# A minibinder along the strand of a DUF302 protein

The starting design was a 93-residue minibinder that laid its first strand alongside a strand of the target, a DUF302 domain-containing protein from Campylobacterota. All structures and binding effects here were predicted by computation, not measured.

Target sequence: MKSFMKTVALLTLPFLLNAGSLIVKNSNHSVDETIAKIETIVKSKAKEGMGVFTVIDHQKGAQKAGLQMQAEKVILFGNPKLGTKMMQRDPKTGLDLPLKVLVYQDKEGKTKMVYHDPIEWSKDFDLEGCKLVKKMADVLDMITTKAGE

Starting design: DKKTPMTVIKTFQFLDKNGNIVILNLEVEIEKTYSKKTKKTTAEANARVILITGKERELKESELTPEQRKAILEYLKELAKRLPNFKLKNLFQ

Binder Thr7, Ile9 and Thr11 made backbone hydrogen bonds with target Val24, Leu22 and Gly20. Salt bridges surrounded this pairing, including binder Lys10 to target Glu120, Lys32 to target Asp141, and Arg82 to target Asp117. Every substitution was in the binder and was judged against the working design, the best so far.

## 1. Pro5Asp and Lys32Arg

With Pro5Asp and Lys32Arg, predicted affinity rose. In the first strand, Asp5 brushed target Lys25, where proline had made no lasting contact. In the second, Arg32 kept the bridge to target Asp141, although it lay near the like-charged Lys25. Binder Met6 also settled against target Ile23. Either substitution could have helped, and both entered the working design.

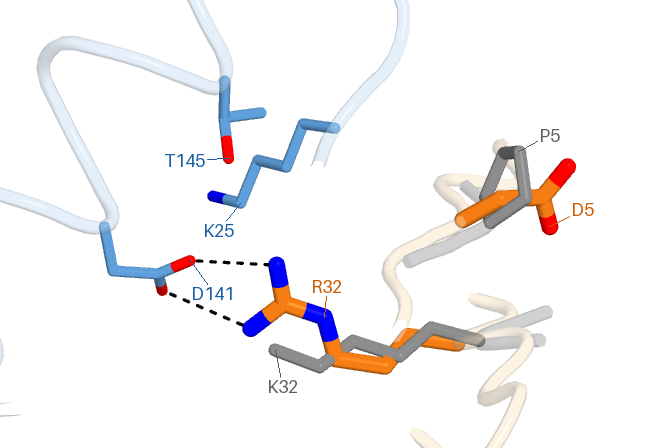
Lys32Arg and Pro5Asp near target Lys25, Asp141 and Thr145, with old side chains gray, new ones orange and target residues blue. These views use one predicted model apiece and draw its polar contacts as dashes; the text follows the consensus of the predictions, so the two can differ.

## 2. Thr11Phe and Tyr75Thr

Thr11Phe with Tyr75Thr lowered predicted affinity. Thr11 had rested against target Ala19 and hydrogen-bonded to the Gly20 backbone; phenylalanine only grazed them. In the first helix, Tyr75 had hydrogen-bonded to target Ser21 and leaned on Glu120, and the shorter threonine reached neither. New contacts with target Thr145 apparently did not compensate.

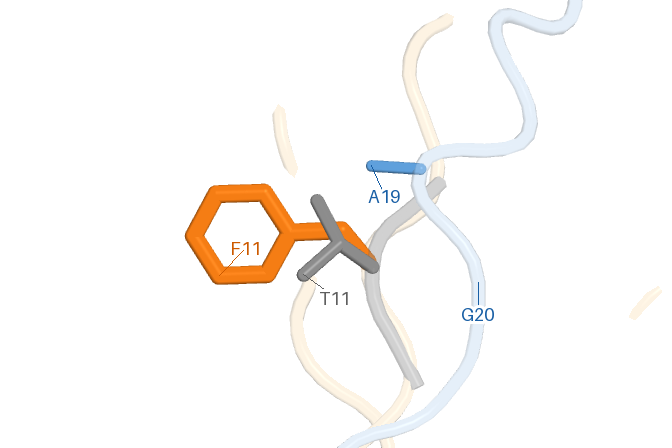
Thr11Phe beside target Ala19 and Gly20.

## 3. Val8Leu and Lys10Ile

Predicted affinity fell sharply with Val8Leu and Lys10Ile. Leu8 sat more firmly against target Ile23 than valine had, and Ile10 met target Ser21. But isoleucine, lacking a charged amine, surrendered the hydrogen bond to target Asn18 and the bridge to Glu120. Those polar losses plausibly outweighed the added packing and new backbone bonds at binder Gln13.

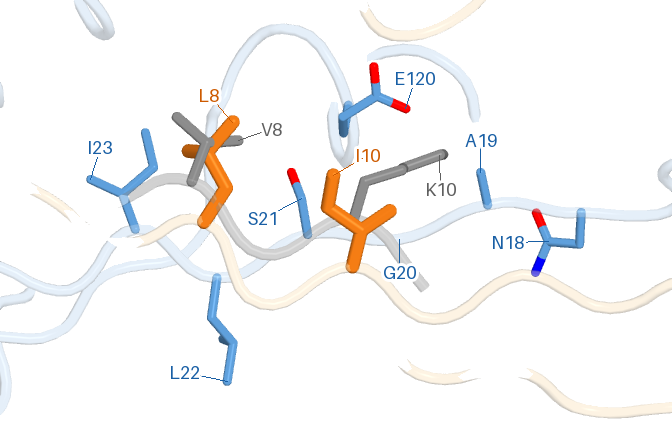
Lys10Ile and Val8Leu with target Asn18 through Ile23 and Glu120.

## 4. Phe14Tyr and Arg32Phe

Phe14Tyr and Arg32Phe together brought a fall in predicted affinity. Tyr14 lay against target Leu16, whereas phenylalanine had skimmed Phe15, and binder Glu67 left target Pro14. The uncharged Phe32 could not bridge to target Asp141, which was a likely cost.

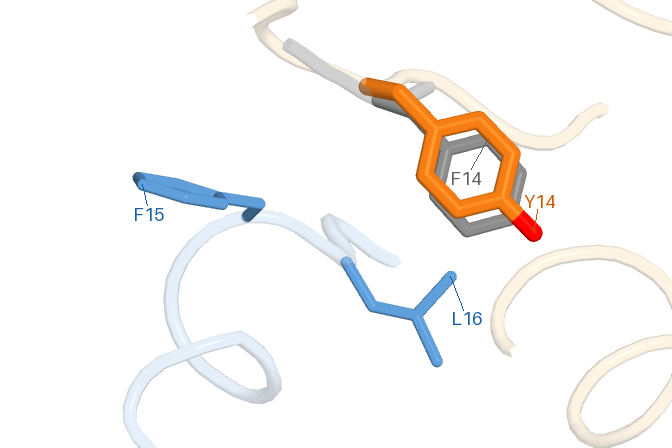
Phe14Tyr near target Phe15 and Leu16.

## 5. Ile9Ser and Thr11Asn

For Ile9Ser with Thr11Asn, predicted affinity fell. Ser9 kept the backbone bond to target Leu22 but lost isoleucine's hydrophobic contact with Val24. Asn11 gave up target Ala19 and the backbone bond to Gly20. Both original residues are beta-branched, a shape that favors strands, so the pairing may also have loosened.

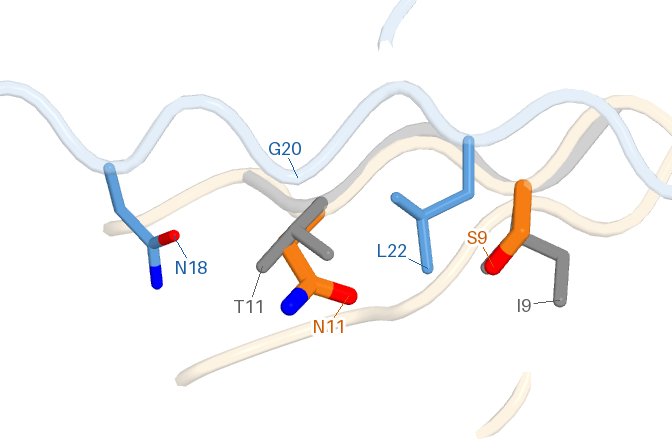
Ile9Ser and Thr11Asn near target Asn18, Gly20 and Leu22, with the old binder laid onto the new pose.

## 6. Arg32Lys and Tyr75Lys

Combining Arg32Lys with Tyr75Lys reduced predicted affinity. Lys32 still bridged to target Asp141. Lys75 formed a bridge to target Glu120 but lost tyrosine's hydrogen bond to Ser21, while binder Glu78 came near the like-charged Glu120. An extra salt bridge was thus no guarantee of a predicted gain.

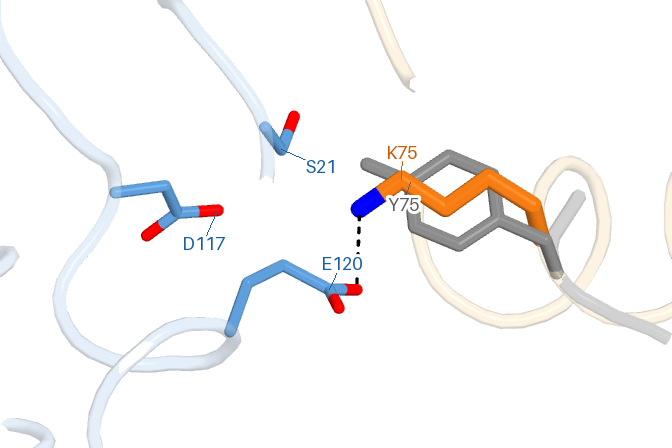
Tyr75Lys with target Ser21, Asp117 and Glu120.

## 7. Gln13Ala and Asn20Lys

Gln13Ala and Asn20Lys left predicted affinity essentially unchanged. Gln13 had only brushed the target's loop, while Ala13 nestled against target Leu17 and hydrogen-bonded to its backbone. Binder position 20, in the second strand, stayed clear of the target. Arg32 gained a hydrogen bond to target Thr145, yet the new contacts brought no evident benefit, and neither substitution was kept.

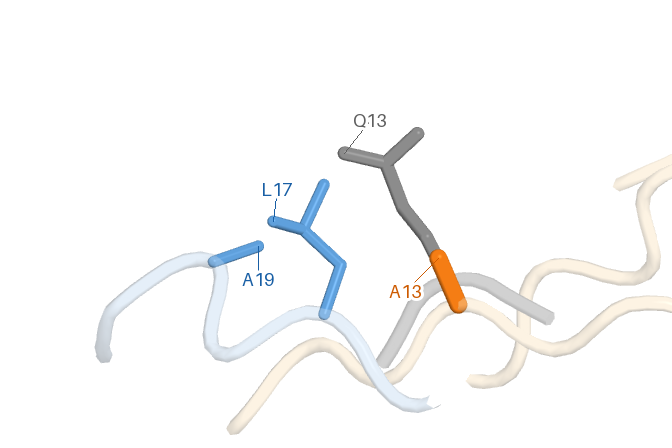
Gln13Ala beside target Leu17 and Ala19.

## 8. Ile9Ala and Arg32Thr

After Ile9Ala and Arg32Thr, predicted affinity fell steeply. Alanine preserved the backbone bond to target Leu22 but no longer covered Val24. Thr32 lost the bridge to target Asp141, and binder Met6 slipped off target Ile23. Hydrophobic and charged anchors had gone together, which could explain the size of the drop.

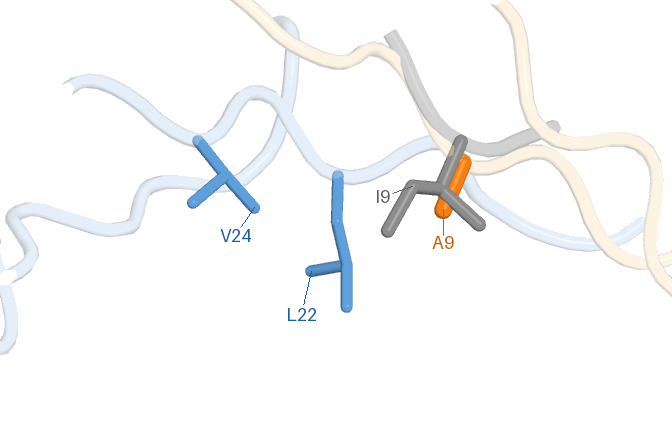
Ile9Ala near target Leu22 and Val24.

## 9. Val8Glu and Lys10Ile

Val8Glu paired with Lys10Ile caused a large fall in predicted affinity. The binder could not be placed reliably, so its new contacts were unknown. Chemically, the pair put a charge where valine had grazed the hydrophobic target Leu22 and Ile23, and removed the lysine that served target Asn18 and Glu120. Both designs carrying Ile10 fell heavily, casting suspicion on it without isolating it.

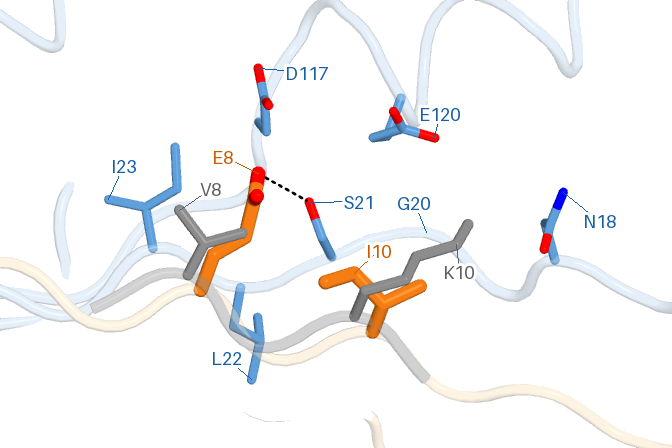
Val8Glu and Lys10Ile with target Asn18, Gly20 through Ile23, Asp117 and Glu120.

## 10. Met6Arg and Arg82Gln

Predicted affinity dropped a long way with Met6Arg and Arg82Gln. Arg6 retained methionine's contacts with target Ile23 and Lys25 and added a bridge to Asp141. In the helix, however, neutral Gln82 lost the bridge to target Asp117 and most of the contact with Ile119. That looked the likelier cause, although Arg6 could have contributed.

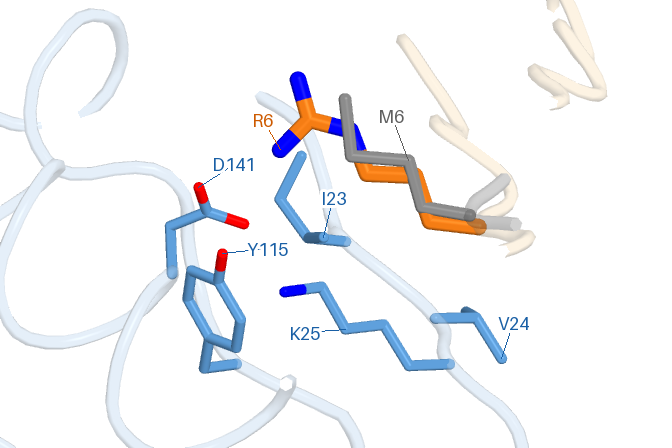
Met6Arg among target Ile23, Val24, Lys25, Tyr115 and Asp141.

## 11. Thr11Asn and Arg32Lys

Thr11Asn alongside Arg32Lys also lowered predicted affinity. This time Asn11 preserved threonine's contacts with target Ala19 and Gly20, so asparagine did not always break the pairing. Lys32 only just reached target Asp141, and binder Met6 left target Ile23. Arginine's longer, broader tip may have held that bridge more dependably.

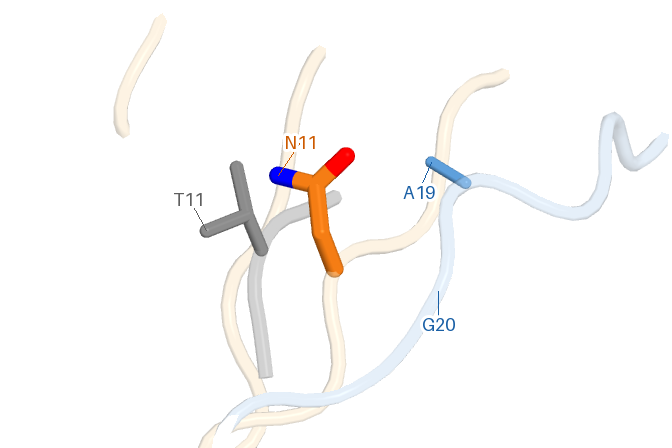
Thr11Asn beside target Ala19 and Gly20.

## 12. Arg32Thr and Ile50Lys

With Arg32Thr and Ile50Lys, predicted affinity declined. Position 50, in the binder's third strand, made no lasting target contact before or after. Thr32 again lost target Asp141, and Met6 again lost target Ile23. The fall was smaller than when Thr32 came with Ala9, suggesting that Ile9 mattered too.

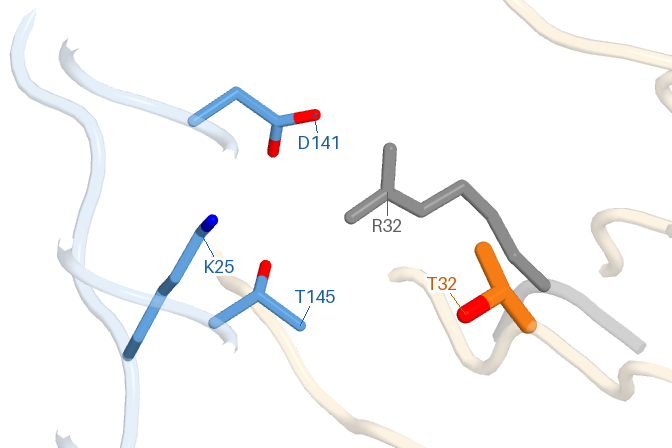
Arg32Thr near target Lys25, Asp141 and Thr145.

## 13. Thr7Val and Arg32Asn

Predicted affinity went down with Thr7Val and Arg32Asn. Valine, similar in shape to threonine, kept the backbone bond to target Val24. The short, neutral Asn32 lost target Asp141, and binder Met6 parted from target Ile23, making position 32 the more probable culprit.

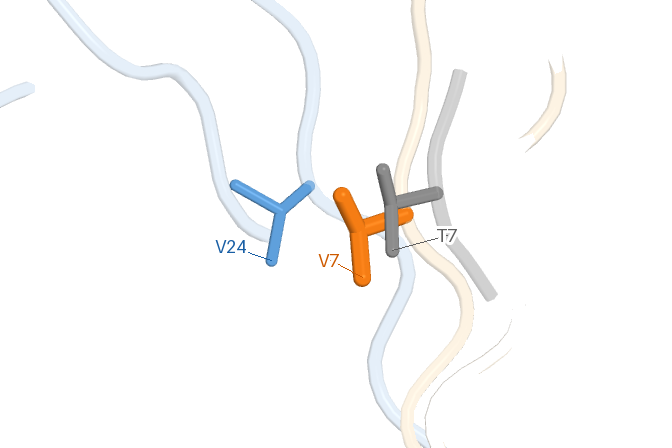
Thr7Val beside target Val24.

## 14. Ile9Ser and Arg82Lys

Ile9Ser and Arg82Lys sent predicted affinity far down. No trustworthy binding arrangement emerged, so contacts could not explain the result. Ser9 had earlier fallen less with a different partner, hinting that positive charge alone did not replace Arg82 against target Asp117 and Ile119.

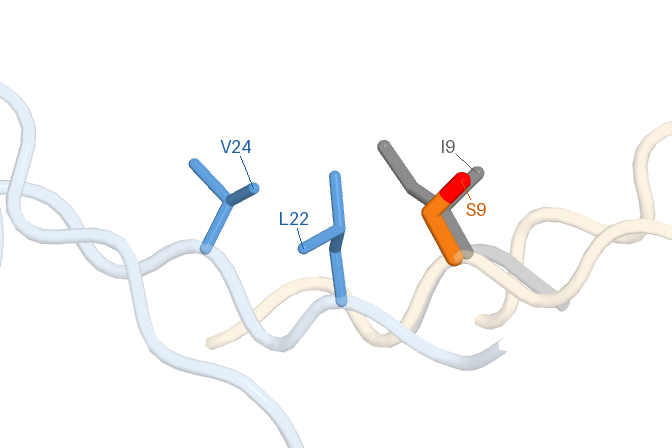
Ile9Ser near target Leu22 and Val24.

## 15. Gln13Lys and Leu83Phe

With Gln13Lys and Leu83Phe, predicted affinity rose. Lys13 rested against target Ala19, which glutamine had merely brushed, perhaps using its long hydrocarbon stem. Position 83, in a binder loop, stayed off the target, so any effect there was presumably indirect. Binder Thr4 and Arg32 both gained contact with target Thr145. Neither substitution could be credited alone, and both were kept.

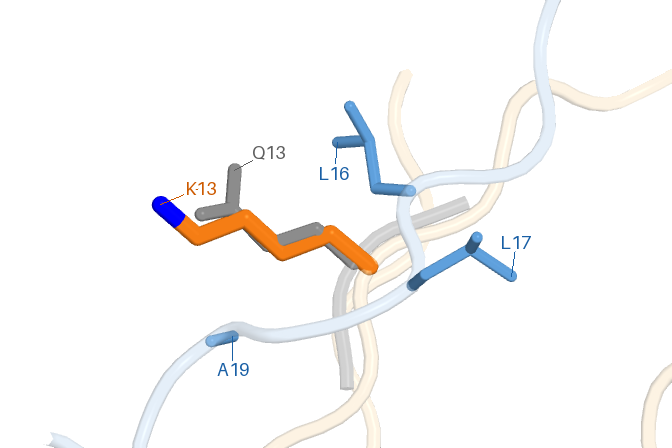
Gln13Lys near target Leu16, Leu17 and Ala19.

## The final design and what the target favors

The best design carried Pro5Asp, Gln13Lys, Lys32Arg and Leu83Phe. Its predicted affinity was far above that of the start, and its interface was modelled with confidence.

Final design: DKKTDMTVIKTFKFLDKNGNIVILNLEVEIERTYSKKTKKTTAEANARVILITGKERELKESELTPEQRKAILEYLKELAKRFPNFKLKNLFQ

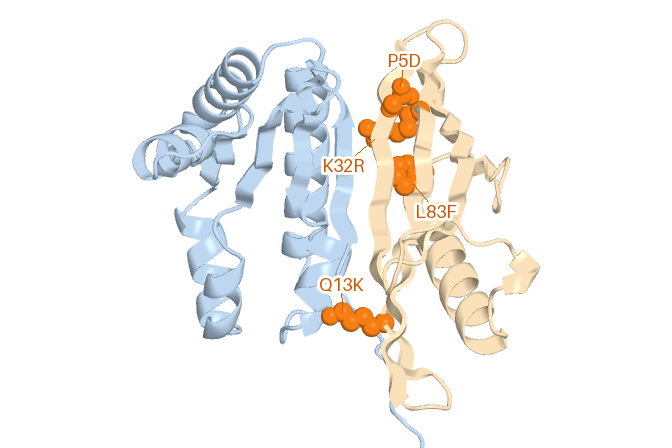
The whole final complex, with the target pale blue, the binder pale orange and side chains that differ from the start as orange spheres.

Substitutions always came in pairs, so preferences at single positions remained inferences. The predictions favored a binder strand paired through positions 7, 9 and 11 with target Val24, Leu22 and Gly20, carrying hydrophobic isoleucine at 9 and threonine at 11. Met6 lay against target Ile23 and Lys25, and Lys13 against target Ala19.

Around that strand, they favored long, positive side chains facing the target's acids: Lys10 for Glu120, Arg32 for Asp141, and Arg82 for Asp117 and nearby Ile119. Binder Tyr75 supplied both a hydrogen bond to target Ser21 and a surface against Glu120.

The changes to avoid, by these predictions, were shrinking Ile9, replacing Thr11 or Tyr75, and neutralizing or shortening those basic residues, even when new contacts appeared elsewhere.